The surface this binder covers is a mixed one. Neighboring strands offer a nonpolar patch of phenylalanine, isoleucine and cysteine, an acidic pair sits at its rim, and a proline-rich loop runs along another side. It belongs to a HesA/MoeB/ThiF family protein from Archaea, a family known for activating ubiquitin-like and sulfur-carrier proteins. The binder is a nanobody, a single antibody domain that reaches its target mainly through three loops, CDR1 to CDR3.

Structures and outcomes alike are computed, not measured: a structure prediction model scores each modelled interface, and every effect on binding below comes from that.

Target sequence: MDLSVSEKERYDRQMRISGWGEEGQKKLKQSKVVVMGMGGLGCPASIYLAAAGVGNLVLVDKESSELSNLNRQILHWQKDLGRPKVLSAKEKIEELNSEIKVEAIKTEINEKNIEELVSGATVILDAMDNFRVRFLINRVCVEKTIPFVHAGIYGFQGQMTTIFPGKGPCLRCIFPQTPPETERFPVAGVTPGILGVLQATEVIKLIVGLGEPLIGKILFFDGEDMTFITCEVPRNPDCIICKKV

Starting nanobody sequence: QVQLVESGGGVVQTGDSLMLSCTVSGHISDYSISGWFRQTPRKQREFVAAITWSGTLKIYGNSVKGRFTVSRDNAKNMVYLRMNSLKPEDTAVYFCAVNDDGDLGRIFGRRYDYWGQGTQVTVSS

Here is the predicted structure of the unmutated complex.
């Protein structure tokens, strides 16, 4: 599985990073990343994963684009109103990088389909905006030993963490009780733009094997003060989800 | 009705320790987040520390990390802030706050659901 001449040219600047090289790029080419949610987090994350050369991208979302999305969902443009978000995004990603495979799946993620959706994935990118699906992703990914990168946003603020089953806390360790869903929460469009790209950064680090992923750590971002805070989170030895591993 | 009352403020000297207490009246959820903020007359409220109801997560502002410790006693409905190695720049009114929605994205938000009236901490040179 060698890189083509055009792939070596496209990815030259990143392959120059110490510890990446052609071997790191081949790992990206062979990987499958499932982006769950093609909204404010999923749009910036997926476009940068595509630019980096993630060889197999799977985009999952149930919705069609609406005017109220356009302050933050940068792959959905005025001309895409009423179109399925996953098709809108797939088209732009394929125009950006024709060397990768993109699969668009318009569906609601639920108990019946999540195991199939995560099947064969190298990493899941959790770009969801509700706790019900976030904890479903957590349970299934822990059961199948698939790492995922979680983020949440509110206003100018957000948090993110990397869940690596067996090596650190899962999302249930962090949230022992499920919080209620928040409706109509405020969001500045730049906030998911930043966090989505940071999620992509974590995915790339996991696949290439570079740096230190946010395993056992939560990164908090405050855009009002331009502050980042990292907090360590221990694995809960009594966690009903991850104690099995 | 949730009500928050801070206590333990006062005048201390540089290098001293002080412990603030926040008494929570009423019911808060087991997914709530309790926070400490501080304010001087010329600045917006600054995030100091937060703790989840379970105590699993304790978060500290960069200016206080390593010096302050947040804790809670759920049986007594109390949240605490132990402040060690106090400096003159720690002088402020300290507020206890509670977010009863459990959203970690709101930890810095200064728009917590419930706020106390504050307690003055003054650190002399």
């Amino acid at each position: 599985m060698d890189l083509s001449v055009s792939e070596k040219e496209r990815y030259d600047r990143q392959m120059r990073i110490s510890g990446w090289g052609e071997e790191g790029q081949k790992k990206l080419k062979q990987s499958k990343v499932v982006v769950m949610g093609m909204g404010g987090l999923g749009c910036p994350a997926s476009i940068y994963l595509a630019a980096a050369g993630v060889g197999n991208l799977v985009l999952v979302d149930k919705e069609s684009s609406e005017l109220s999305n356009l302050n933050r969902q940068i792959l959905h443009w005025q001309k895409d109103l009423g179109r399925p978000k996953v098709l809108s995004a797939k088209e732009k990603i394929e125009e950006l990088n024709s060397e990768i495979k993109v699969e668009a799946i318009k569906t609601e993620i639920n108990e019946k389909n999540i195991e199939e959706l995560v099947s064969g994935a190298t990493v899941i990118l959790d770009a969801m905006d509700n706790f019900r699906v976030r904890f479903l992703i957590n349970r299934v990914c822990v059961e199948k030993t698939i790492p995922f990168v979680h983020a949440g946003i509110y206003g100018f603020q957000g948090q993110m963490t990397t869940i690596f089953p067996g090596k650190g806390p899962c999302l249930r360790c962090i949230f022992p009780q499920t919080p209620p869903e928040t409706e109509r929460f405020p969001v500045a469009g730049v906030t998911p733009g930043i966090l989505g790209v940071l999620q992509a950064t974590e995915v790339i680090k996991l696949i290439v094997g570079l740096g230190e992923p946010l395993i056992g750590k939560i990164l908090f971002f405050d855009g009002e003060d331009m502050t980042f805070i990292t907090c360590e989170v221990p694995r809960n030895p009594d966690c009903i989800i991850c104690k099995k591993v | 009705q949730v009500q928050l009352v801070e206590s333990g403020g006062g005048v201390v000297q540089t290098g001293d320790s002080l412990m603030l207490s926040c008494t929570v009246s009423g019911h808060i959820s087991d997914y709530s987040i309790s926070g400490w903020f501080r304010q001087t007359p010329r600045k917006q409220r600054e995030f100091v520390a937060a703790i989840t109801w379970s105590g699993t997560l304790k978060i500290y502002g960069n200016s206080v990390k390593g010096r302050f410790t947040v804790s809670r006693d759920n049986a007594k409905n109390m949240v605490y802030l132990r402040m060690n190695s106090l400096k003159p720049e720690d002088t402020a009114v300290y507020f206890c706050a509670v977010n009863d929605d459990g959203d970690l994205g709101r930890i810095f938000g200064r728009r917590y659901d419930y706020w106390g009236q504050g307690t003055q901490v003054t650190v002399s040179s």

Residues are numbered sequentially along each chain, not by an antibody scheme. In the starting model, CDR3 does much of the work. Its Phe108 lies on the target's Phe220, Phe221, Asp222 and Ile229, while Arg110 and Arg111 face the acidic Glu224 and Asp225. Leu57 and Ile59 of CDR2 cover the strands nearby, and Tyr31 of CDR1 meets Pro179 and Pro180. This design is the first running best, and each mutant carries one substitution in the running best of its moment.

## Asp101→Val

Asp101, in CDR3, only grazes the target's Pro179 and Pro180. What happens if its negative charge gives way to a small nonpolar side chain?

The calculation neither favors nor disfavors the mutant, so the running best stays as it is. Val101 has no lasting contact with the target. Little was at stake here, which probably explains the flat result.

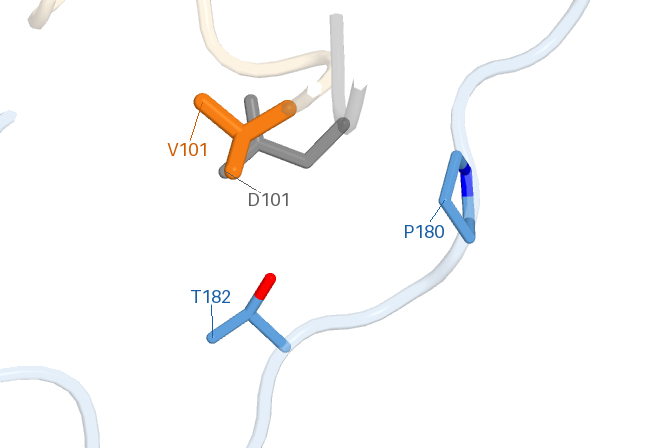
Close-up of Asp101→Val near the target's Pro180 and Thr182, with the old side chain gray, the new one orange and the target's residues blue. Dashes in these pictures mark polar contacts in a single prediction; a bond that most other predictions lack is treated as absent in the text.

## Arg110→Gly

Arg110 forms salt bridges with the target's Glu224 and Asp225. Can the interface do without that side chain altogether?

By the calculation the mutant is level with the running best, which is kept. Gly110 touches nothing on the target. Arg111 also faces Glu224 in this background, so some positive charge may remain near the acidic pair.

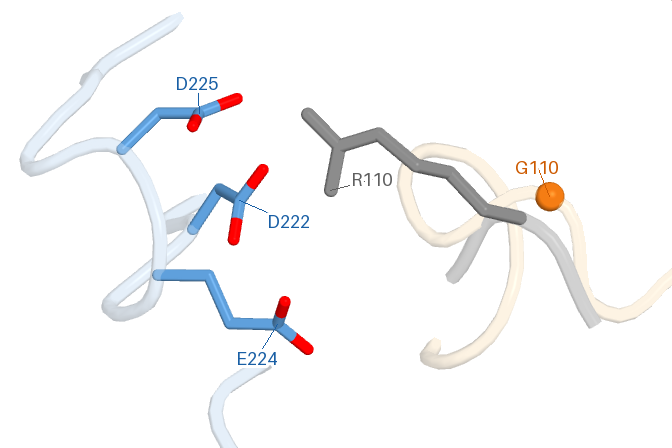
Close-up of Arg110→Gly beside the target's Asp222, Glu224 and Asp225.

## Arg111→Ser

Next door, Arg111 makes its own salt bridge with Glu224. Does a short, uncharged serine serve as well?

This substitution is favored by the calculation, and the mutant becomes the running best. Ser111 makes no steady contact with the target, so the gain does not come from anything it touches. Arg110 is still present to offset the acidic charge, which may make the loss bearable, but the contacts leave the improvement itself unexplained.

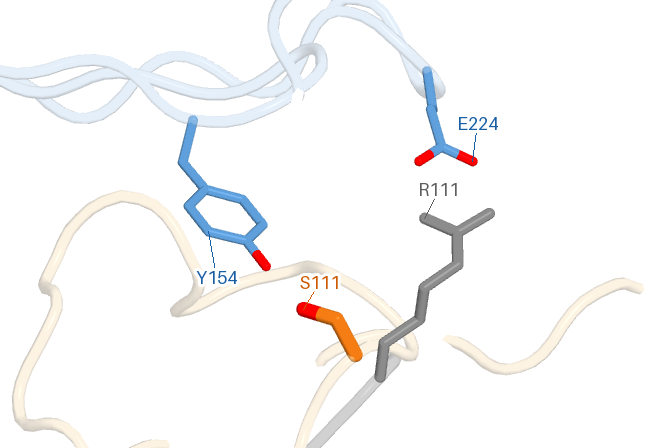
Close-up of Arg111→Ser near the target's Tyr154 and Glu224.

## Leu57→Trp

In CDR2, Leu57 rests against the target's Ile218 and Val233. Would a much larger aromatic side chain cover this nonpolar area better?

The calculation strongly disfavors it, and the running best is unchanged. Yet Trp57 gains contacts: it keeps Ile218 and Val233, adds Phe220 and Cys231, and its side chain hydrogen-bonds to the backbone of Ile174. Elsewhere, the binder's Leu104 lets go of Gln159. Tryptophan's bulk may cost more than its contacts return, though the contact list alone cannot show that.

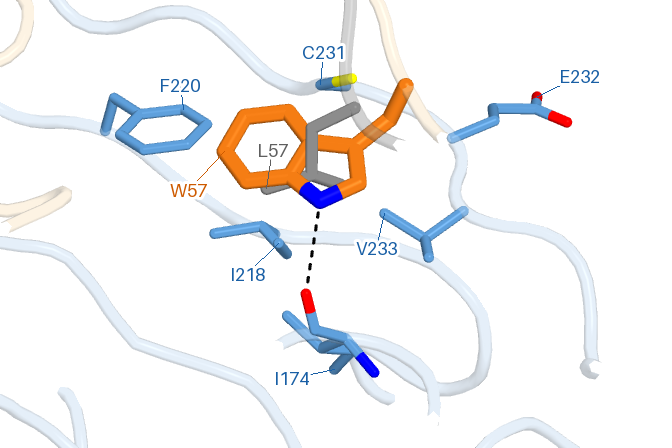
Close-up of Leu57→Trp among the target's Ile174, Ile218, Phe220, Cys231, Glu232 and Val233.

## Arg106→Glu

Arg106, in CDR3, lies against the target's Tyr154. What does reversing its charge do?

Nothing of note: the mutant is neither favored nor disfavored, and it is not carried forward. Glu106 still lies against Tyr154. Around it, Arg110 comes to rest on Glu224, while the backbone hydrogen bond from the binder's Gly109 to Gln157 disappears. Tyr154 is uncharged, so the sign of the charge facing it may matter little.

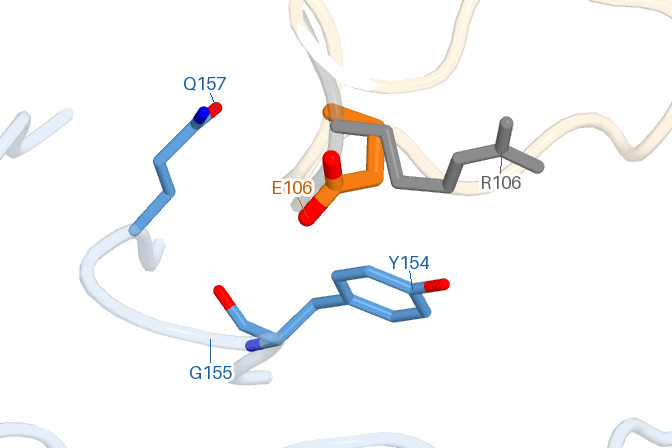
Close-up of Arg106→Glu near the target's Tyr154, Gly155 and Gln157.

## Phe108→Arg

Phe108 covers Phe220, Phe221, Asp222, Ile229 and Gln157, and its backbone hydrogen-bonds to Gln157. With acidic residues close by, could an arginine do more?

The substitution is disfavored by the calculation, so the running best stands. Arg108 does find polar partners: a salt bridge with Asp225 and hydrogen bonds to Thr227, to both its side chain and its backbone. It keeps Asp222 and Ile229 but gives up Phe220 and Phe221, and Leu57 loses Val233. A charged side chain is probably a poor exchange for nonpolar cover over two phenylalanines.

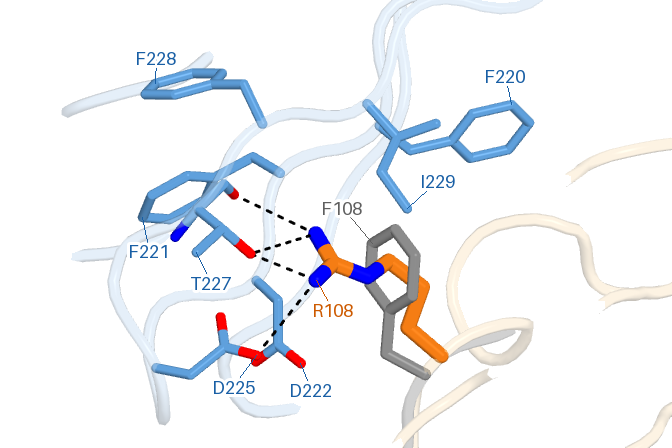
Close-up of Phe108→Arg among the target's Phe220, Phe221, Asp222, Asp225, Thr227, Phe228 and Ile229.

## Phe108→His

Histidine is also aromatic, but smaller and more polar. Is a ring enough to hold the same place?

Not in this model: the mutant is strongly disfavored, and the running best remains. His108 still reaches Gln157, Phe220, Phe221 and Asp222, but contact with Ile229 is gone, as are the backbone hydrogen bonds to Gln157 from positions 108 and 109. Leu57 picks up Cys231 and Arg110 rests on Glu224, without rescuing the prediction. The ring's polarity is a likely drawback on so nonpolar a patch.

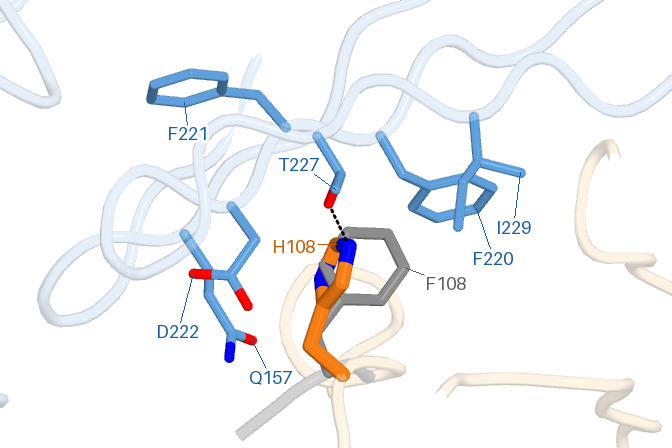
Close-up of Phe108→His among the target's Gln157, Phe220, Phe221, Asp222, Thr227 and Ile229.

## Ile107→Val

Beside it, Ile107 lies on the target's Phe220. How much does it matter to trim this side chain by one carbon?

The calculation sees no real difference, and the isoleucine stays. Val107 makes only light contact with Gln157 and Phe220. The side chain remains nonpolar, which may be why the slimmer fit costs so little.

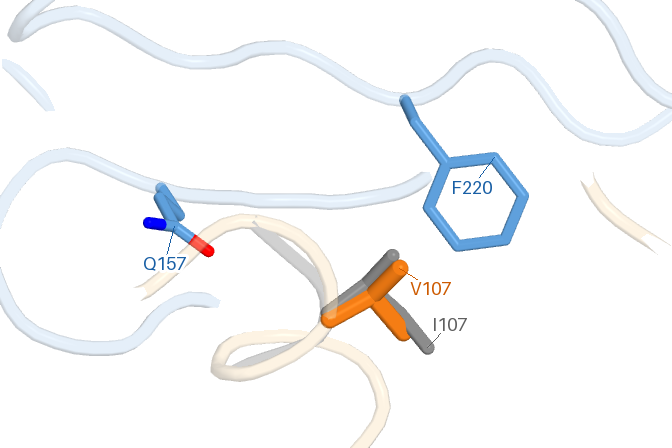
Close-up of Ile107→Val near the target's Gln157 and Phe220.

## Gly105→Arg

Gly105 has no side chain, but its backbone hydrogen-bonds to the target's Gln159. Would a long, charged side chain find something to hold?

It finds plenty, yet the mutant is neither favored nor disfavored, and the glycine is retained. Arg105 lies along Gly152, Ile153, Tyr154 and Phe185, and its side chain hydrogen-bonds to the backbone of Ile153. In return, the backbone bond to Gln159 goes, and so does Leu104's contact with that residue. Gains and losses may roughly cancel.

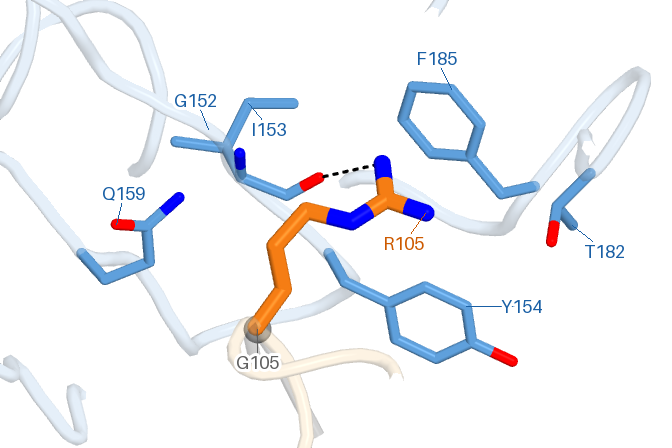
Close-up of Gly105→Arg among the target's Gly152, Ile153, Tyr154, Gln159, Thr182 and Phe185.

## Ile59→Thr

Ile59, in CDR2, covers the target's Phe220 and Cys231. Can a smaller side chain with a hydroxyl group take over?

The calculation strongly disfavors this mutant, and the running best holds. Thr59 keeps Cys231 but loses Phe220. The change spreads, too: Leu57 trades Val233 for Cys231, and Phe108 loses both its contact and its backbone hydrogen bond with Gln157. Threonine is more polar and offers less nonpolar surface, a plausible handicap against Phe220.

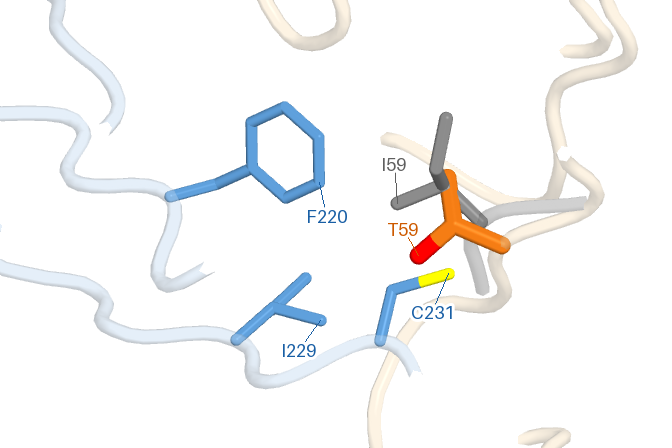
Close-up of Ile59→Thr near the target's Phe220, Ile229 and Cys231.

## Gly102→Ser

Gly102, in CDR3, lightly touches the target's Phe175 and Pro179. Does a small polar side chain add anything?

The mutant ranks level with the running best and is not adopted. Ser102 keeps a faint touch on Pro179 and no longer reaches Phe175. With so little contact before or after, a flat result is unsurprising.

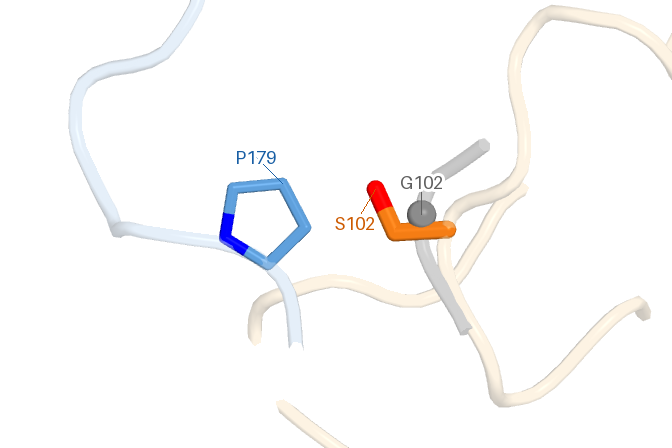
Close-up of Gly102→Ser near the target's Pro179.

## Gly105→Gln

Back at Gly105, with its backbone bond to Gln159, what does a long but uncharged side chain bring?

Again the calculation shows no clear preference, and the glycine stays. Gln105 lies against Gly152, Ile153, Gly158 and Gln159, while the backbone bond and Leu104's contact with Gln159 are both lost. As with arginine, more contact does not become a better prediction.

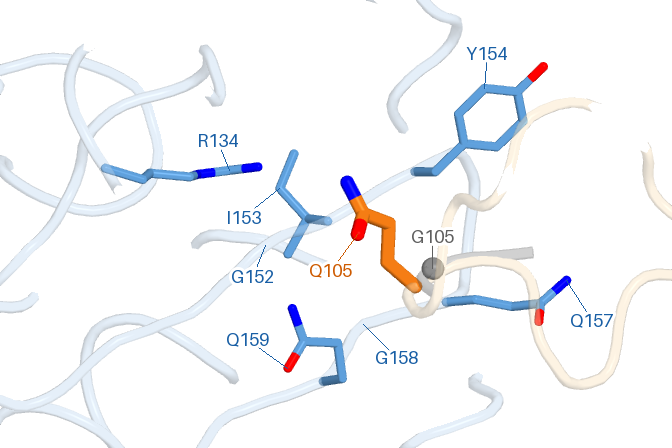
Close-up of Gly105→Gln among the target's Arg134, Gly152, Ile153, Tyr154, Gln157, Gly158 and Gln159.

## Asp101→Ile

Asp101 has only slight contact with Pro179, Pro180 and Thr182. Might a nonpolar side chain larger than valine settle onto the prolines?

The substitution is neither favored nor disfavored, so aspartate remains. Ile101 touches the same three residues just as lightly. Leu104 gains Phe220 and Arg110 gains Glu224, while Gly109 loses its backbone bond to Gln157. The position itself seems too loosely engaged to matter much.

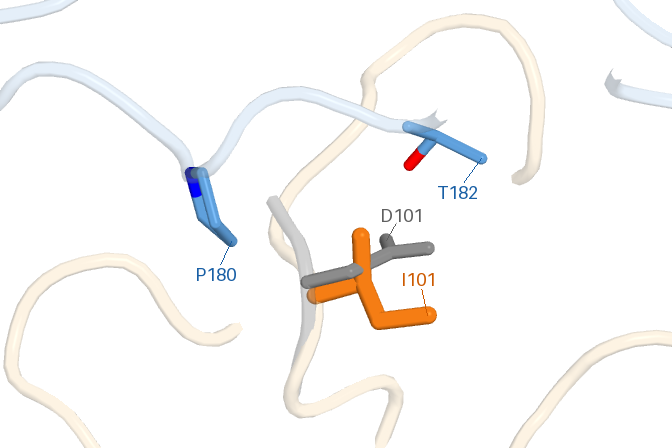
Close-up of Asp101→Ile near the target's Pro180 and Thr182.

## Gly105→Ala

One more substitution at Gly105 adds only a methyl group. Can so small a change matter where the backbone already bonds to Gln159?

It is favored by the calculation, and the mutant becomes the running best. Ala105 rests against Ile153, although the backbone bond to Gln159 is no longer seen. A small nonpolar group may suit this spot, adding contact without the bulk or polarity of arginine or glutamine.

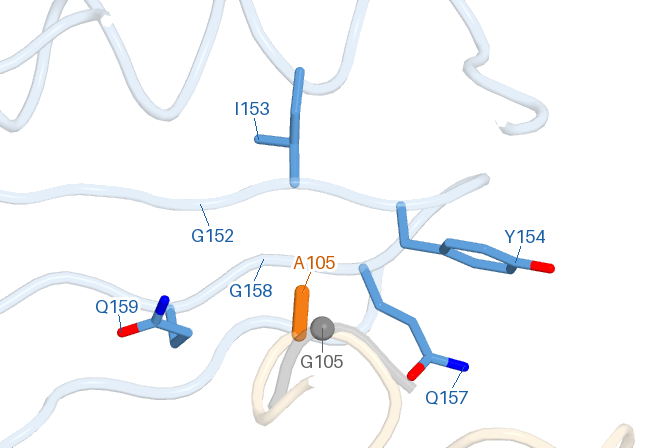
Close-up of Gly105→Ala among the target's Gly152, Ile153, Tyr154, Gln157, Gly158 and Gln159.

## Phe108→Leu

Phe108 still spans Gln157, Phe220, Phe221, Asp222 and Ile229, with its backbone bonded to Gln157. What if the ring goes but the nonpolar character stays?

The calculation favors leucine, and this mutant is the new running best. Leu108 keeps Phe220, Phe221, Asp222 and Ile229, though the backbone bonds to Gln157 from positions 108 and 109 are lost. Ala105 now also meets Gly158, and Arg110 regains a salt bridge with Glu224. Nonpolar character seems to count for more here than aromaticity.

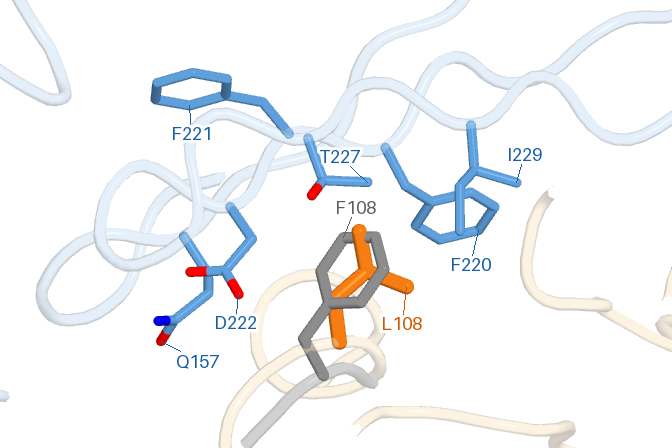
Close-up of Phe108→Leu among the target's Gln157, Phe220, Phe221, Asp222, Thr227 and Ile229.

## Tyr31→Phe

Tyr31, in CDR1, lies against the target's Pro179 and Pro180. Does its hydroxyl group contribute?

Apparently not much: the mutant is neither favored nor disfavored, and tyrosine stays. Phe31 touches the same two prolines. The aromatic ring, common to both, probably supplies most of what this contact offers.

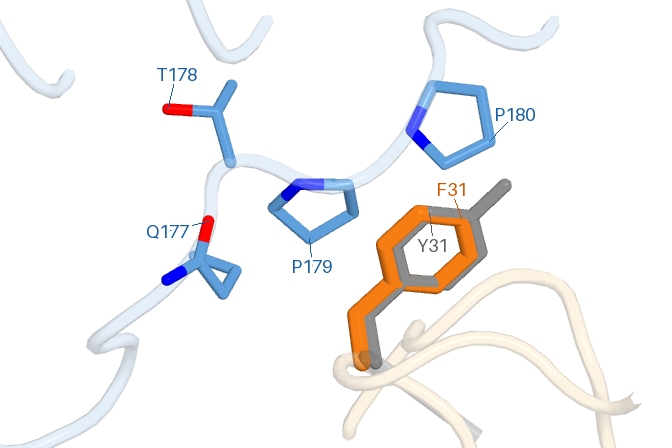
Close-up of Tyr31→Phe near the target's Gln177, Thr178, Pro179 and Pro180.

## The overall best

The overall best carries Ala105, Leu108 and Ser111. Together they are strongly favored over the starting design, and the predicted interface is a confident one. Whether it binds in reality is unknown.

Final nanobody sequence: QVQLVESGGGVVQTGDSLMLSCTVSGHISDYSISGWFRQTPRKQREFVAAITWSGTLKIYGNSVKGRFTVSRDNAKNMVYLRMNSLKPEDTAVYFCAVNDDGDLARILGRSYDYWGQGTQVTVSS

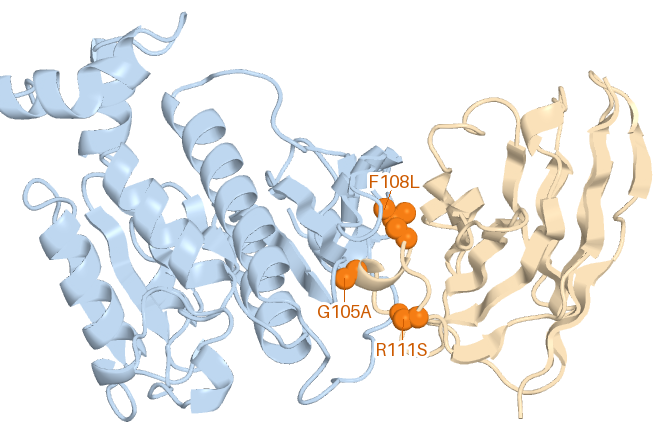
The whole final complex, with the target pale blue, the binder pale orange and the side chains that differ from the start shown as orange spheres.

## What this target wants from a binder

The predictions favor nonpolar side chains of fitting size over the strand patch around Phe220, Ile229 and Cys231. At binder position 108, leucine does better than phenylalanine, while arginine and histidine do worse. Position 59 favors isoleucine over threonine, and position 57 favors leucine over tryptophan. Position 107 tolerates valine in place of isoleucine.

Near the target's Ile153, position 105 favors alanine; arginine and glutamine make more contacts but earn no better prediction than glycine. Against the prolines, an aromatic residue at position 31 is a reasonable choice, with or without the hydroxyl, though nothing non-aromatic has been tried. Positions 101 and 102 look permissive.

The acidic pair, Glu224 and Asp225, calls for caution. One arginine facing it may be enough: serine is favored at 111, and glycine at 110 is neutral, but that was tried only while Arg111 was present. Asn62 and Lys65, whose side chains hydrogen-bond to the backbone of the target's Phe228 and Thr230, persist in the final model but are untested, as are Asp30 and Phe47.

What to avoid, by these predictions, is polar or charged chemistry over the phenylalanines, oversized side chains at position 57, and the assumption that more contacts mean better binding.